The target is a peptidase S74 domain-containing protein from Streptomyces.

Target sequence: MPEPLTDEYLRETQQIISAVPAGPWDPIPNDYGTPDAVGPISFLETASDEYQMPVIAFVGHAREALPRYVGEVSRQRAQIRALEHRVRQLEQPKDGDRRDC

Starting minibinder sequence: RPSRRLRARFAPDGDVSPAQKERQWEDFERALRLYIPLLEEQFEEGPASPEMRAMYEAGRRLFLP

Co-folded model of the target and the binder:
């Protein structure tokens, strides 16, 4: 079940991304040429060997893509909030502004 | 933990305790959940290579119960 995308969640996600080592996170081959690590991750183990290489790729791609998407979502939500605020201003009673209302 | 399909750890960093490193990975793993719907959106927008599909399937399986 996905968590709601609140401003707090997005901000925390950006902080998490900023705290981990910067990319790019490239696959790291073992002595046999098969990737078994990625970037700064010194220990990586999957439930099935057949998924390990795609998981490595998933993590590496996410490192580059996720901050971009989180930043864009955060920007869009800020724009929505600003528009909602302007709508509320336009809908506020004019009881202190003018007598012709 | 009911779904331990990925176990990973960041390399030691002298400025950060091992416990903090483990917490950083756990938090980052949770953030990876956001990448699954992003990949689904990319597949719906256009063709995906076999490698991209394998990456998506692997990522999706990481978070199955």
């Amino acid at each position: 079940m996905p968590e709601p995308l609140t401003d707090e969640y997005l901000r925390e996600t950006q902080q998490i991304i900023s705290a981990v080592p910067a990319g790019p996170w490239d696959p790291i081959p073992n002595d046999y040429g098969t990737p078994d690590a990625v970037g700064p991750i010194s220990f990586l183990e999957t439930a099935s060997d057949e998924y390990q290489m795609p998981v490595i790729a998933f993590v590496g791609h996410a490192r580059e893509a996720l901050p971009r998407y989180v930043g864009e979502v955060s920007r869009q939500r800020a724009q929505i909030r600003a528009l909602e605020h302007r709508v509320r201003q336009l809908e506020q009673p004019k009881d202190g502004d003018r007598r012709d209302c | 933990r009911p779904s331990r399909r990925l176990r990973a750890r960041f390399a030691p960093d002298g400025d950060v305790s091992p416990a903090q490193k483990e917490r950083q990975w756990e938090d980052f793993e949770r953030a990876l959940r956001l990448y699954i719907p992003l990949l689904e959106e990319q597949f719906e927008e256009g063709p995906a290579s076999p490698e991209m599909r394998a990456m998506y399937e692997a990522g999706r399986r990481l978070f199955l119960p």

All structures and binding effects here are predicted by computer, not measured.

## Mutant 1: L6I and G59A

Binder Leu6, on the strand, packs against target Leu44 and Val55, while binder Gly59, in the second helix, only grazes target Phe58. How do L6I and G59A affect the predicted bound state?

They stabilise it greatly, and this mutant becomes the parent. Ile6 keeps only target Leu44, but Ala59 now rests on target Phe58, and binder Arg30 gains a salt bridge to target Glu12. Isoleucine suits strands, and alanine steadies helices while adding a methyl group, so either mutation could be responsible.

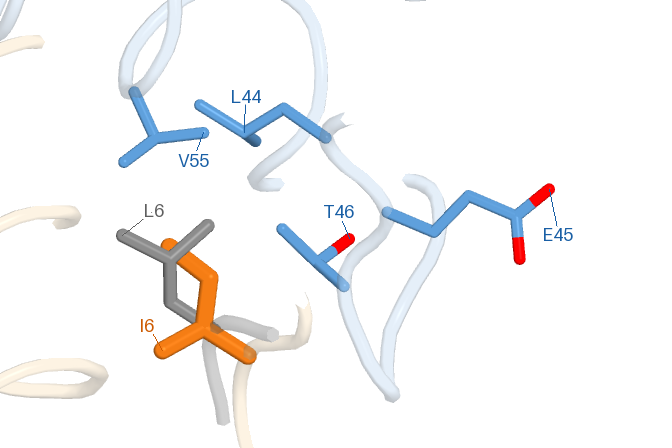
L6I is shown with target Leu44, Glu45, Thr46 and Val55, with the old side chain gray, the new one orange and target residues blue. In every panel, a dashed line is a polar contact in that particular model; the text counts only contacts that most of the models share.

## Mutant 2: Q42E and L62V

Binder Gln42, in the first helix, hydrogen bonds to target Tyr69, and binder Leu62, in the second, lies against target Thr46, Tyr51 and Val55. Does predicted binding go down with Q42E and L62V?

No, it goes up, and both mutations pass into the new parent. Glu42 packs on Tyr69 without the hydrogen bond, and Val62 keeps the leucine's partners. A smaller hydrophobic group evidently suffices there, but the contacts do not explain the gain.

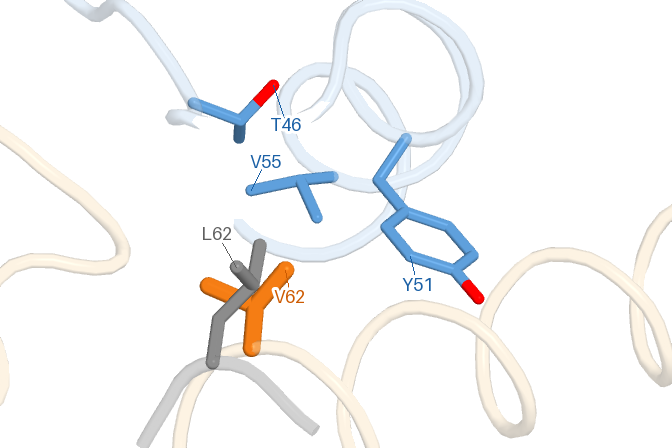
L62V is shown with target Thr46, Tyr51 and Val55.

## Mutant 3: A11R and A58L

Binder Ala11, just past the strand, makes a backbone hydrogen bond with target Pro40. Binder Ala58, in the second helix, touches target Tyr51 and Pro54. Is the A11R and A58L mutant predicted to be better, worse or tied?

Much worse, so the parent stays. Arg11 keeps the bond and adds contacts with target Gly39, Pro40 and Ser42. Leu58 trades target Tyr51 for Val55 and Phe58, while binder Ile36, Met55 and Phe63 each lose a partner. The leucine may wedge the helices out of place, though the arginine could also be costly.

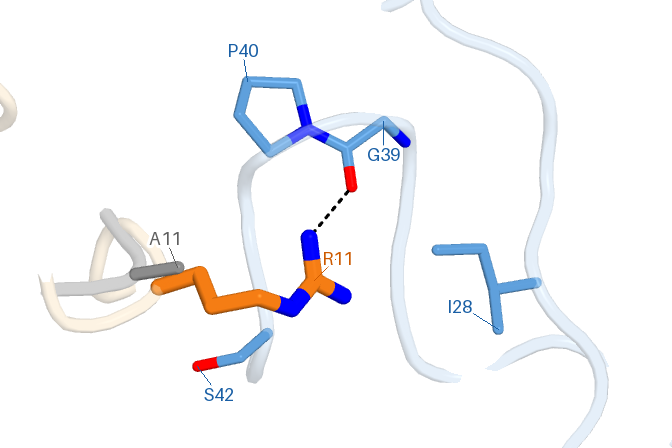
A11R is shown with target Ile28, Gly39, Pro40 and Ser42.

## Mutant 4: A8S and R61M

Binder Ala8, on the strand, touches target Leu44. Binder Arg61, in the second helix, both packs on and hydrogen bonds to target Tyr51. What do A8S and R61M do to the modelled complex?

They destabilise it sharply and are dropped. Ser8 still touches Leu44 and adds a hydrogen bond to the backbone of target Phe43, whereas Met61 keeps the packing on Tyr51 but loses the bond. That loss, or a hydroxyl in a greasy spot, may explain the result.

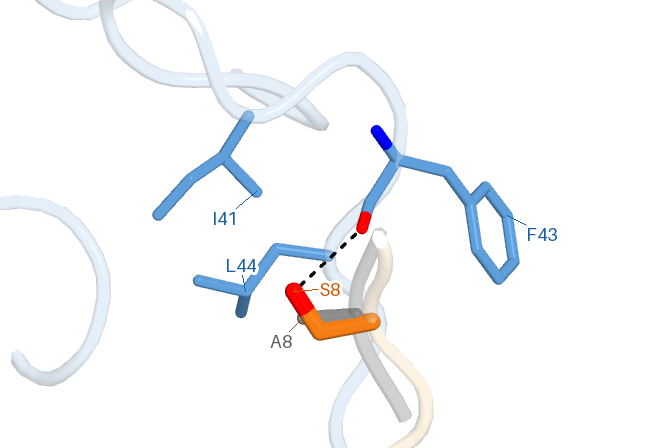
A8S is shown with target Ile41, Phe43 and Leu44.

## Mutant 5: F10Y and A58E

Binder Phe10, on the strand, nestles among target Val20, Pro21, Trp25, Pro40 and Ile41, and binder Ala58 meets target Tyr51 and Pro54. Do F10Y and A58E lower the expected binding?

Yes, by a lot, and the parent is kept. Tyr10 retains only the prolines, and binder Ala8 and Arg9 lose their packing. Glu58 keeps the alanine's partners. The hydrophobic pocket probably has little room for a hydroxyl, and a charge beside Pro54 may add to the cost.

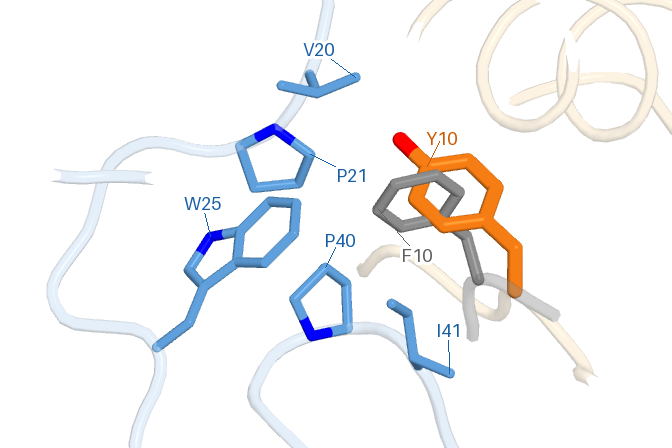
F10Y is shown with target Val20, Pro21, Trp25, Pro40 and Ile41.

## Mutant 6: A11I and A59L

Binder Ala11 bonds through its backbone to target Pro40, and binder Ala59 rests on target Phe58. With A11I and A59L, is the prediction better, worse or a tie?

Far worse, and neither is kept. The mutant cannot be placed reliably on the target, so its contacts are unknown. A space that takes alanine against Phe58 may be too tight for leucine, and a branched residue could also disturb the loop at position 11.

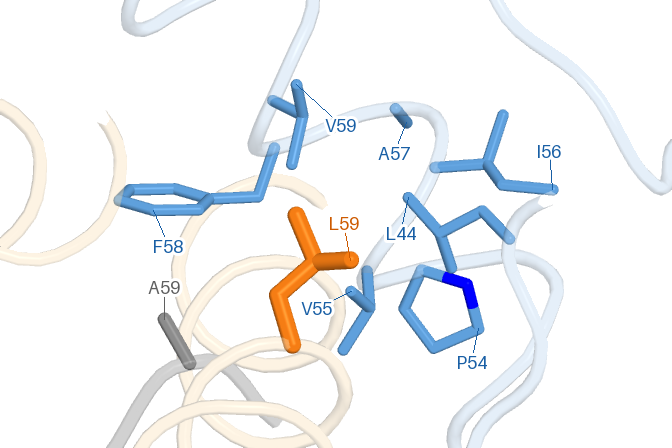
A59L, laid onto the parent's pose, is shown with target Leu44 and the stretch from Pro54 to Val59.

## Mutant 7: Y35F and A58I

Binder Tyr35, in the first helix, packs against target Leu5, Thr13, Leu66, Tyr69 and Val70 and hydrogen bonds to Thr13. Binder Ala58 touches target Tyr51 and Pro54. How does the computed bound state respond to Y35F and A58I?

It is destabilised, so the parent stands. Phe35 loses the hydrogen bond and the Val70 contact, while Ile58 reaches no new partner. The missing hydroxyl is a plausible cause, as is extra bulk at position 58.

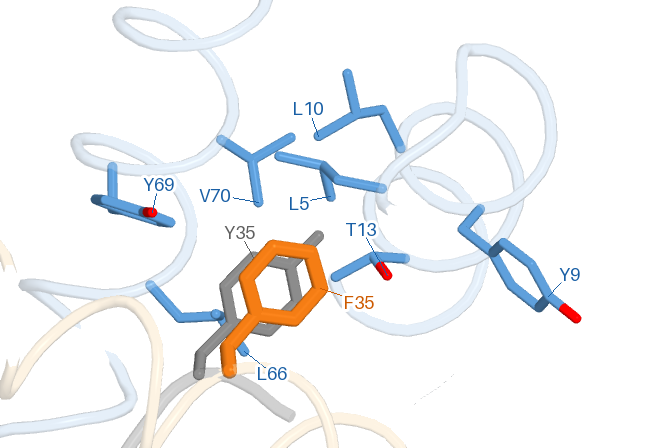
Y35F is shown with target Leu5, Tyr9, Leu10, Thr13, Leu66, Tyr69 and Val70.

## Mutant 8: R9W and F28Q

Binder Arg9 pairs its backbone with target Ser42 and Phe43 and lies on Phe43. Binder Phe28, in the first helix, contacts target Ile16 and Trp25. Does predicted binding fall after R9W and F28Q?

Yes, steeply, and both are discarded. No dependable binding arrangement emerges. Glutamine is probably a poor substitute for an aromatic ring against this hydrophobic patch, and tryptophan might crowd the paired strands.

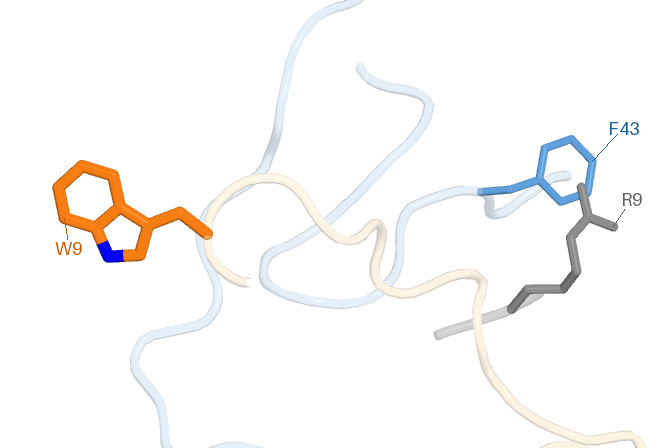
R9W, laid onto the parent's pose, is shown with target Phe43.

## Mutant 9: A8R and F63L

Binder Ala8 touches target Leu44, and binder Phe63, in the second helix, covers target Val55 and Phe58. Would you call the prediction for A8R and F63L better, worse or tied?

Much worse, leaving the parent in place. Arg8 only brushes target Ile41, Phe43 and Leu44, and Leu63 loses Val55. Binder Phe10 also slips away from target Val20, Trp25 and Pro40. This suggests that a long, charged side chain unseats the strand, though the smaller residue at position 63 may contribute.

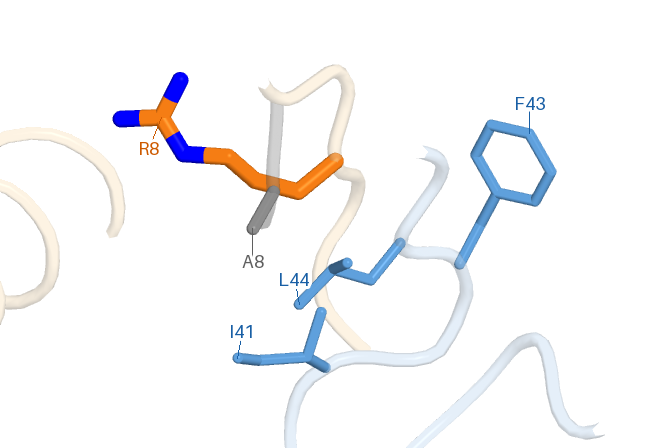
A8R is shown with target Ile41, Phe43 and Leu44.

## Mutant 10: E42V and F63N

Binder Glu42 leans on target Tyr69, and binder Phe63 on target Val55 and Phe58. What is the predicted impact of E42V and F63N on the complex?

It is strongly destabilised, and the parent remains. The mutant's position on the target is too uncertain to read contacts from. Small, polar asparagine likely leaves a hydrophobic patch uncovered, while valine favors helices less than glutamate does.

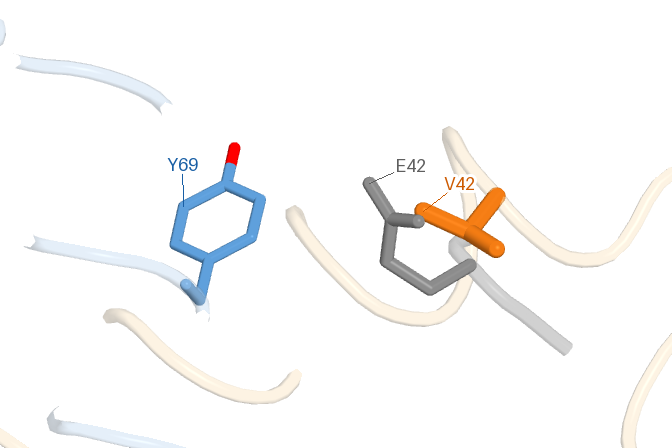
E42V, laid onto the parent's pose, is shown with target Tyr69.

## Mutant 11: D27E and Y56H

Binder Asp27, in the first helix, touches target Ile16. Binder Tyr56, in the second, packs on target Phe58 and His61 and hydrogen bonds to the histidine. Is binding expected to drop with D27E and Y56H?

No, it stays about level, and the parent is retained. Glu27 still touches Ile16, His56 has no lasting target contact, and binder Leu38 picks up target Val73. The tyrosine's contacts appear dispensable, unless other changes offset their loss.

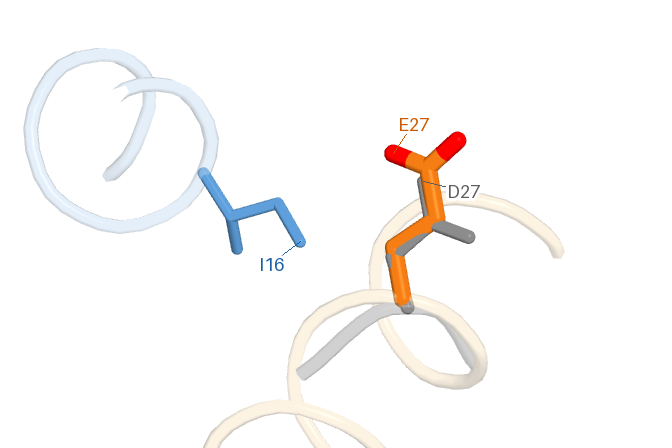
D27E is shown with target Ile16.

## Mutant 12: A58R and F63L

Binder Ala58 sits against target Tyr51 and Pro54, and binder Phe63 against target Val55 and Phe58. Do A58R and F63L make the prediction better, worse or no different?

Far worse, with no trustworthy pose, so neither is adopted. Leucine, glutamate, isoleucine and arginine at binder position 58 have all appeared in poorer mutants, which suggests a shortage of room. Each came with another mutation, however, and F63L is a suspect here too.

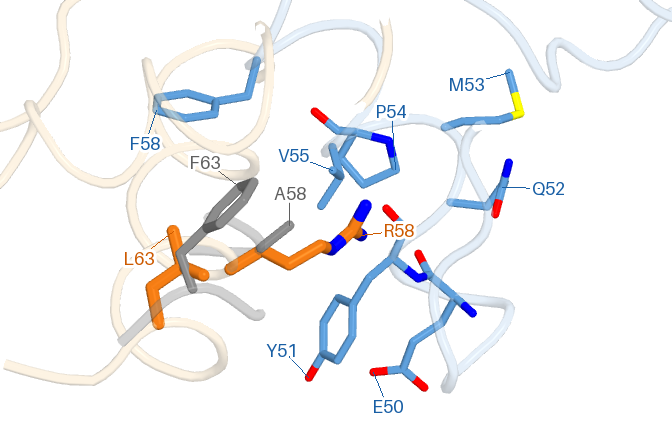
A58R and F63L, laid onto the parent's pose, are shown with target Glu50 through Val55 and Phe58.

## Mutant 13: R1P and Y56W

Binder Arg1, at the chain's start, has no persistent target contact, while binder Tyr56 meets target Phe58 and His61. How would you describe the modelled bound state after R1P and Y56W?

It is essentially unaltered, and the parent carries on. Neither new residue holds on to the target, and binder Leu38 again gains target Val73. As with histidine, losing the tyrosine costs little, so position 56 probably carries little of the interface.

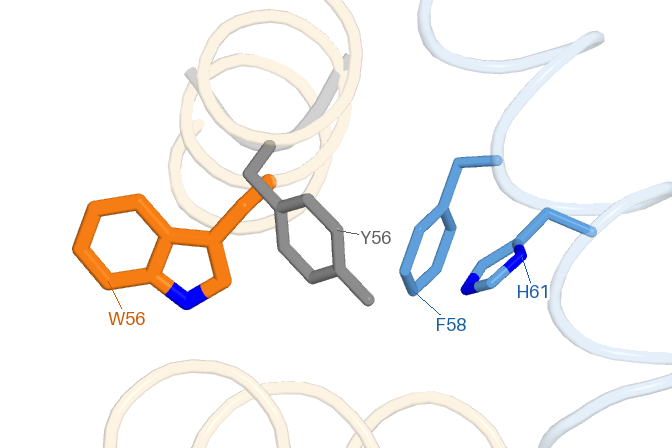
Y56W is shown with target Phe58 and His61.

## Mutant 14: A11P and Q20E

Binder Ala11 makes its backbone hydrogen bond with target Pro40, and binder Gln20, in the first helix, has no regular partner on the target. Do A11P and Q20E weaken predicted binding?

Yes, greatly, and they are left behind. Pro11 touches Pro40 but loses the bond, while Glu20 remains off the interface. Proline has no backbone NH to donate, making it the likelier cause. The Arg11 mutant kept this bond and still fared badly, so the bond alone is no guarantee.

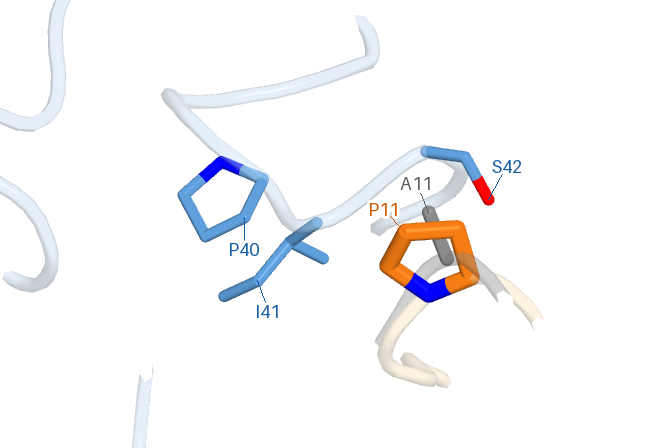
A11P is shown with target Pro40, Ile41 and Ser42.

## Mutant 15: F10N and D27F

Binder Phe10 fills the pocket of target Val20, Pro21, Trp25, Pro40 and Ile41, and binder Asp27 touches target Ile16. Is the outlook for F10N and D27F better, worse or even?

The prediction is much worse, and the parent holds. Asn10 gives up the pocket, making only a backbone hydrogen bond to target Ser42. Phe27 reaches target Ile16 and Val20, but binder Phe28 loses Ile16. Together with the Tyr10 result, this suggests the pocket needs a wholly nonpolar occupant.

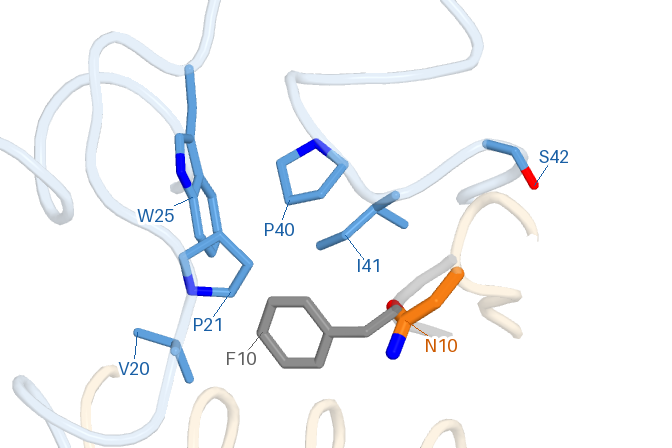
F10N is shown with target Val20, Pro21, Trp25, Pro40, Ile41 and Ser42.

## Mutant 16: P37L and A48P

Neither binder Pro37, inside the first helix, nor binder Ala48, in the loop between helices, has a steady target contact. What effect do P37L and A48P have on the predicted bound state?

They stabilise it, and both are kept. Leu37 only skims target Tyr9 and Pro48 stays off the interface, but binder Gln24 gains target Val20 and binder Leu34 gains target Leu10. The benefit is probably indirect: removing proline can regularise a helix, and adding one can stiffen a loop.

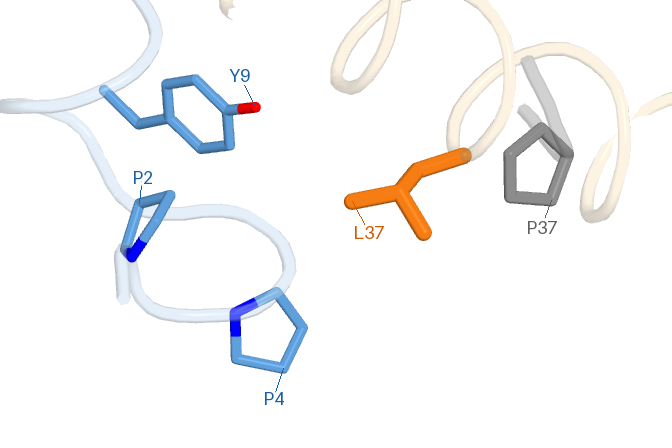
P37L is shown with target Pro2, Pro4 and Tyr9.

## What the predictions favor

Mutant 16 is the best overall. It carries L6I, G59A, Q42E, L62V, P37L and A48P, has a confidently modelled interface, and is predicted to be far better than the start.

Final sequence: RPSRRIRARFAPDGDVSPAQKERQWEDFERALRLYILLLEEEFEEGPPSPEMRAMYEAARRVFLP

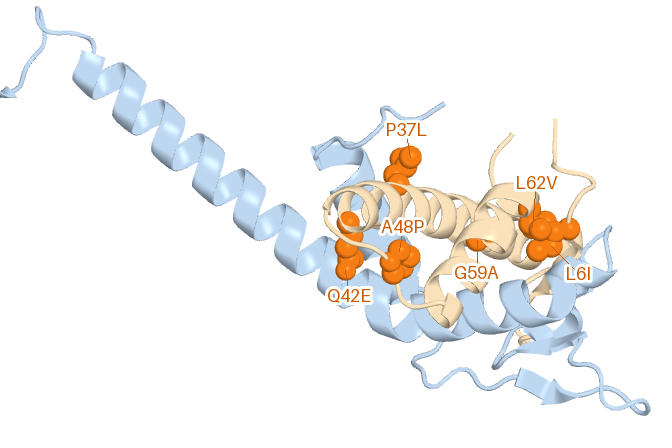
The whole final complex is shown with the target pale blue, the binder pale orange and side chains that differ from the start as orange spheres.

Because mutations came in pairs, the preferences at single positions are inferences. The predictions favor a binder whose backbone, at Arg5, Arg7, Arg9 and Ala11, pairs with the target from Pro40 to Ala47. Binder Ile6 and a small, nonpolar Ala8 cover target Leu44, and Phe10 fills the pocket by target Val20 and Trp25.

On the binder's first helix, they favor an aromatic Phe28 against target Ile16 and Trp25, Glu42 beside target Tyr69, and tyrosine at position 35, whose hydrogen bond goes to target His61 in the final model. On the second, they favor small Ala58 and Ala59 against target Pro54 and Phe58, a hydrogen-bonding Arg61 and compact Val62 at target Tyr51, and Phe63 over target Val55 and Phe58. Binder positions 1 and 56 appear tolerant.

The changes to avoid, going by the predictions, are polar groups at binder positions 8, 10, 28 and 63, side chains larger than alanine at 11, 58 and 59, and proline at 11 or within the first helix at 37.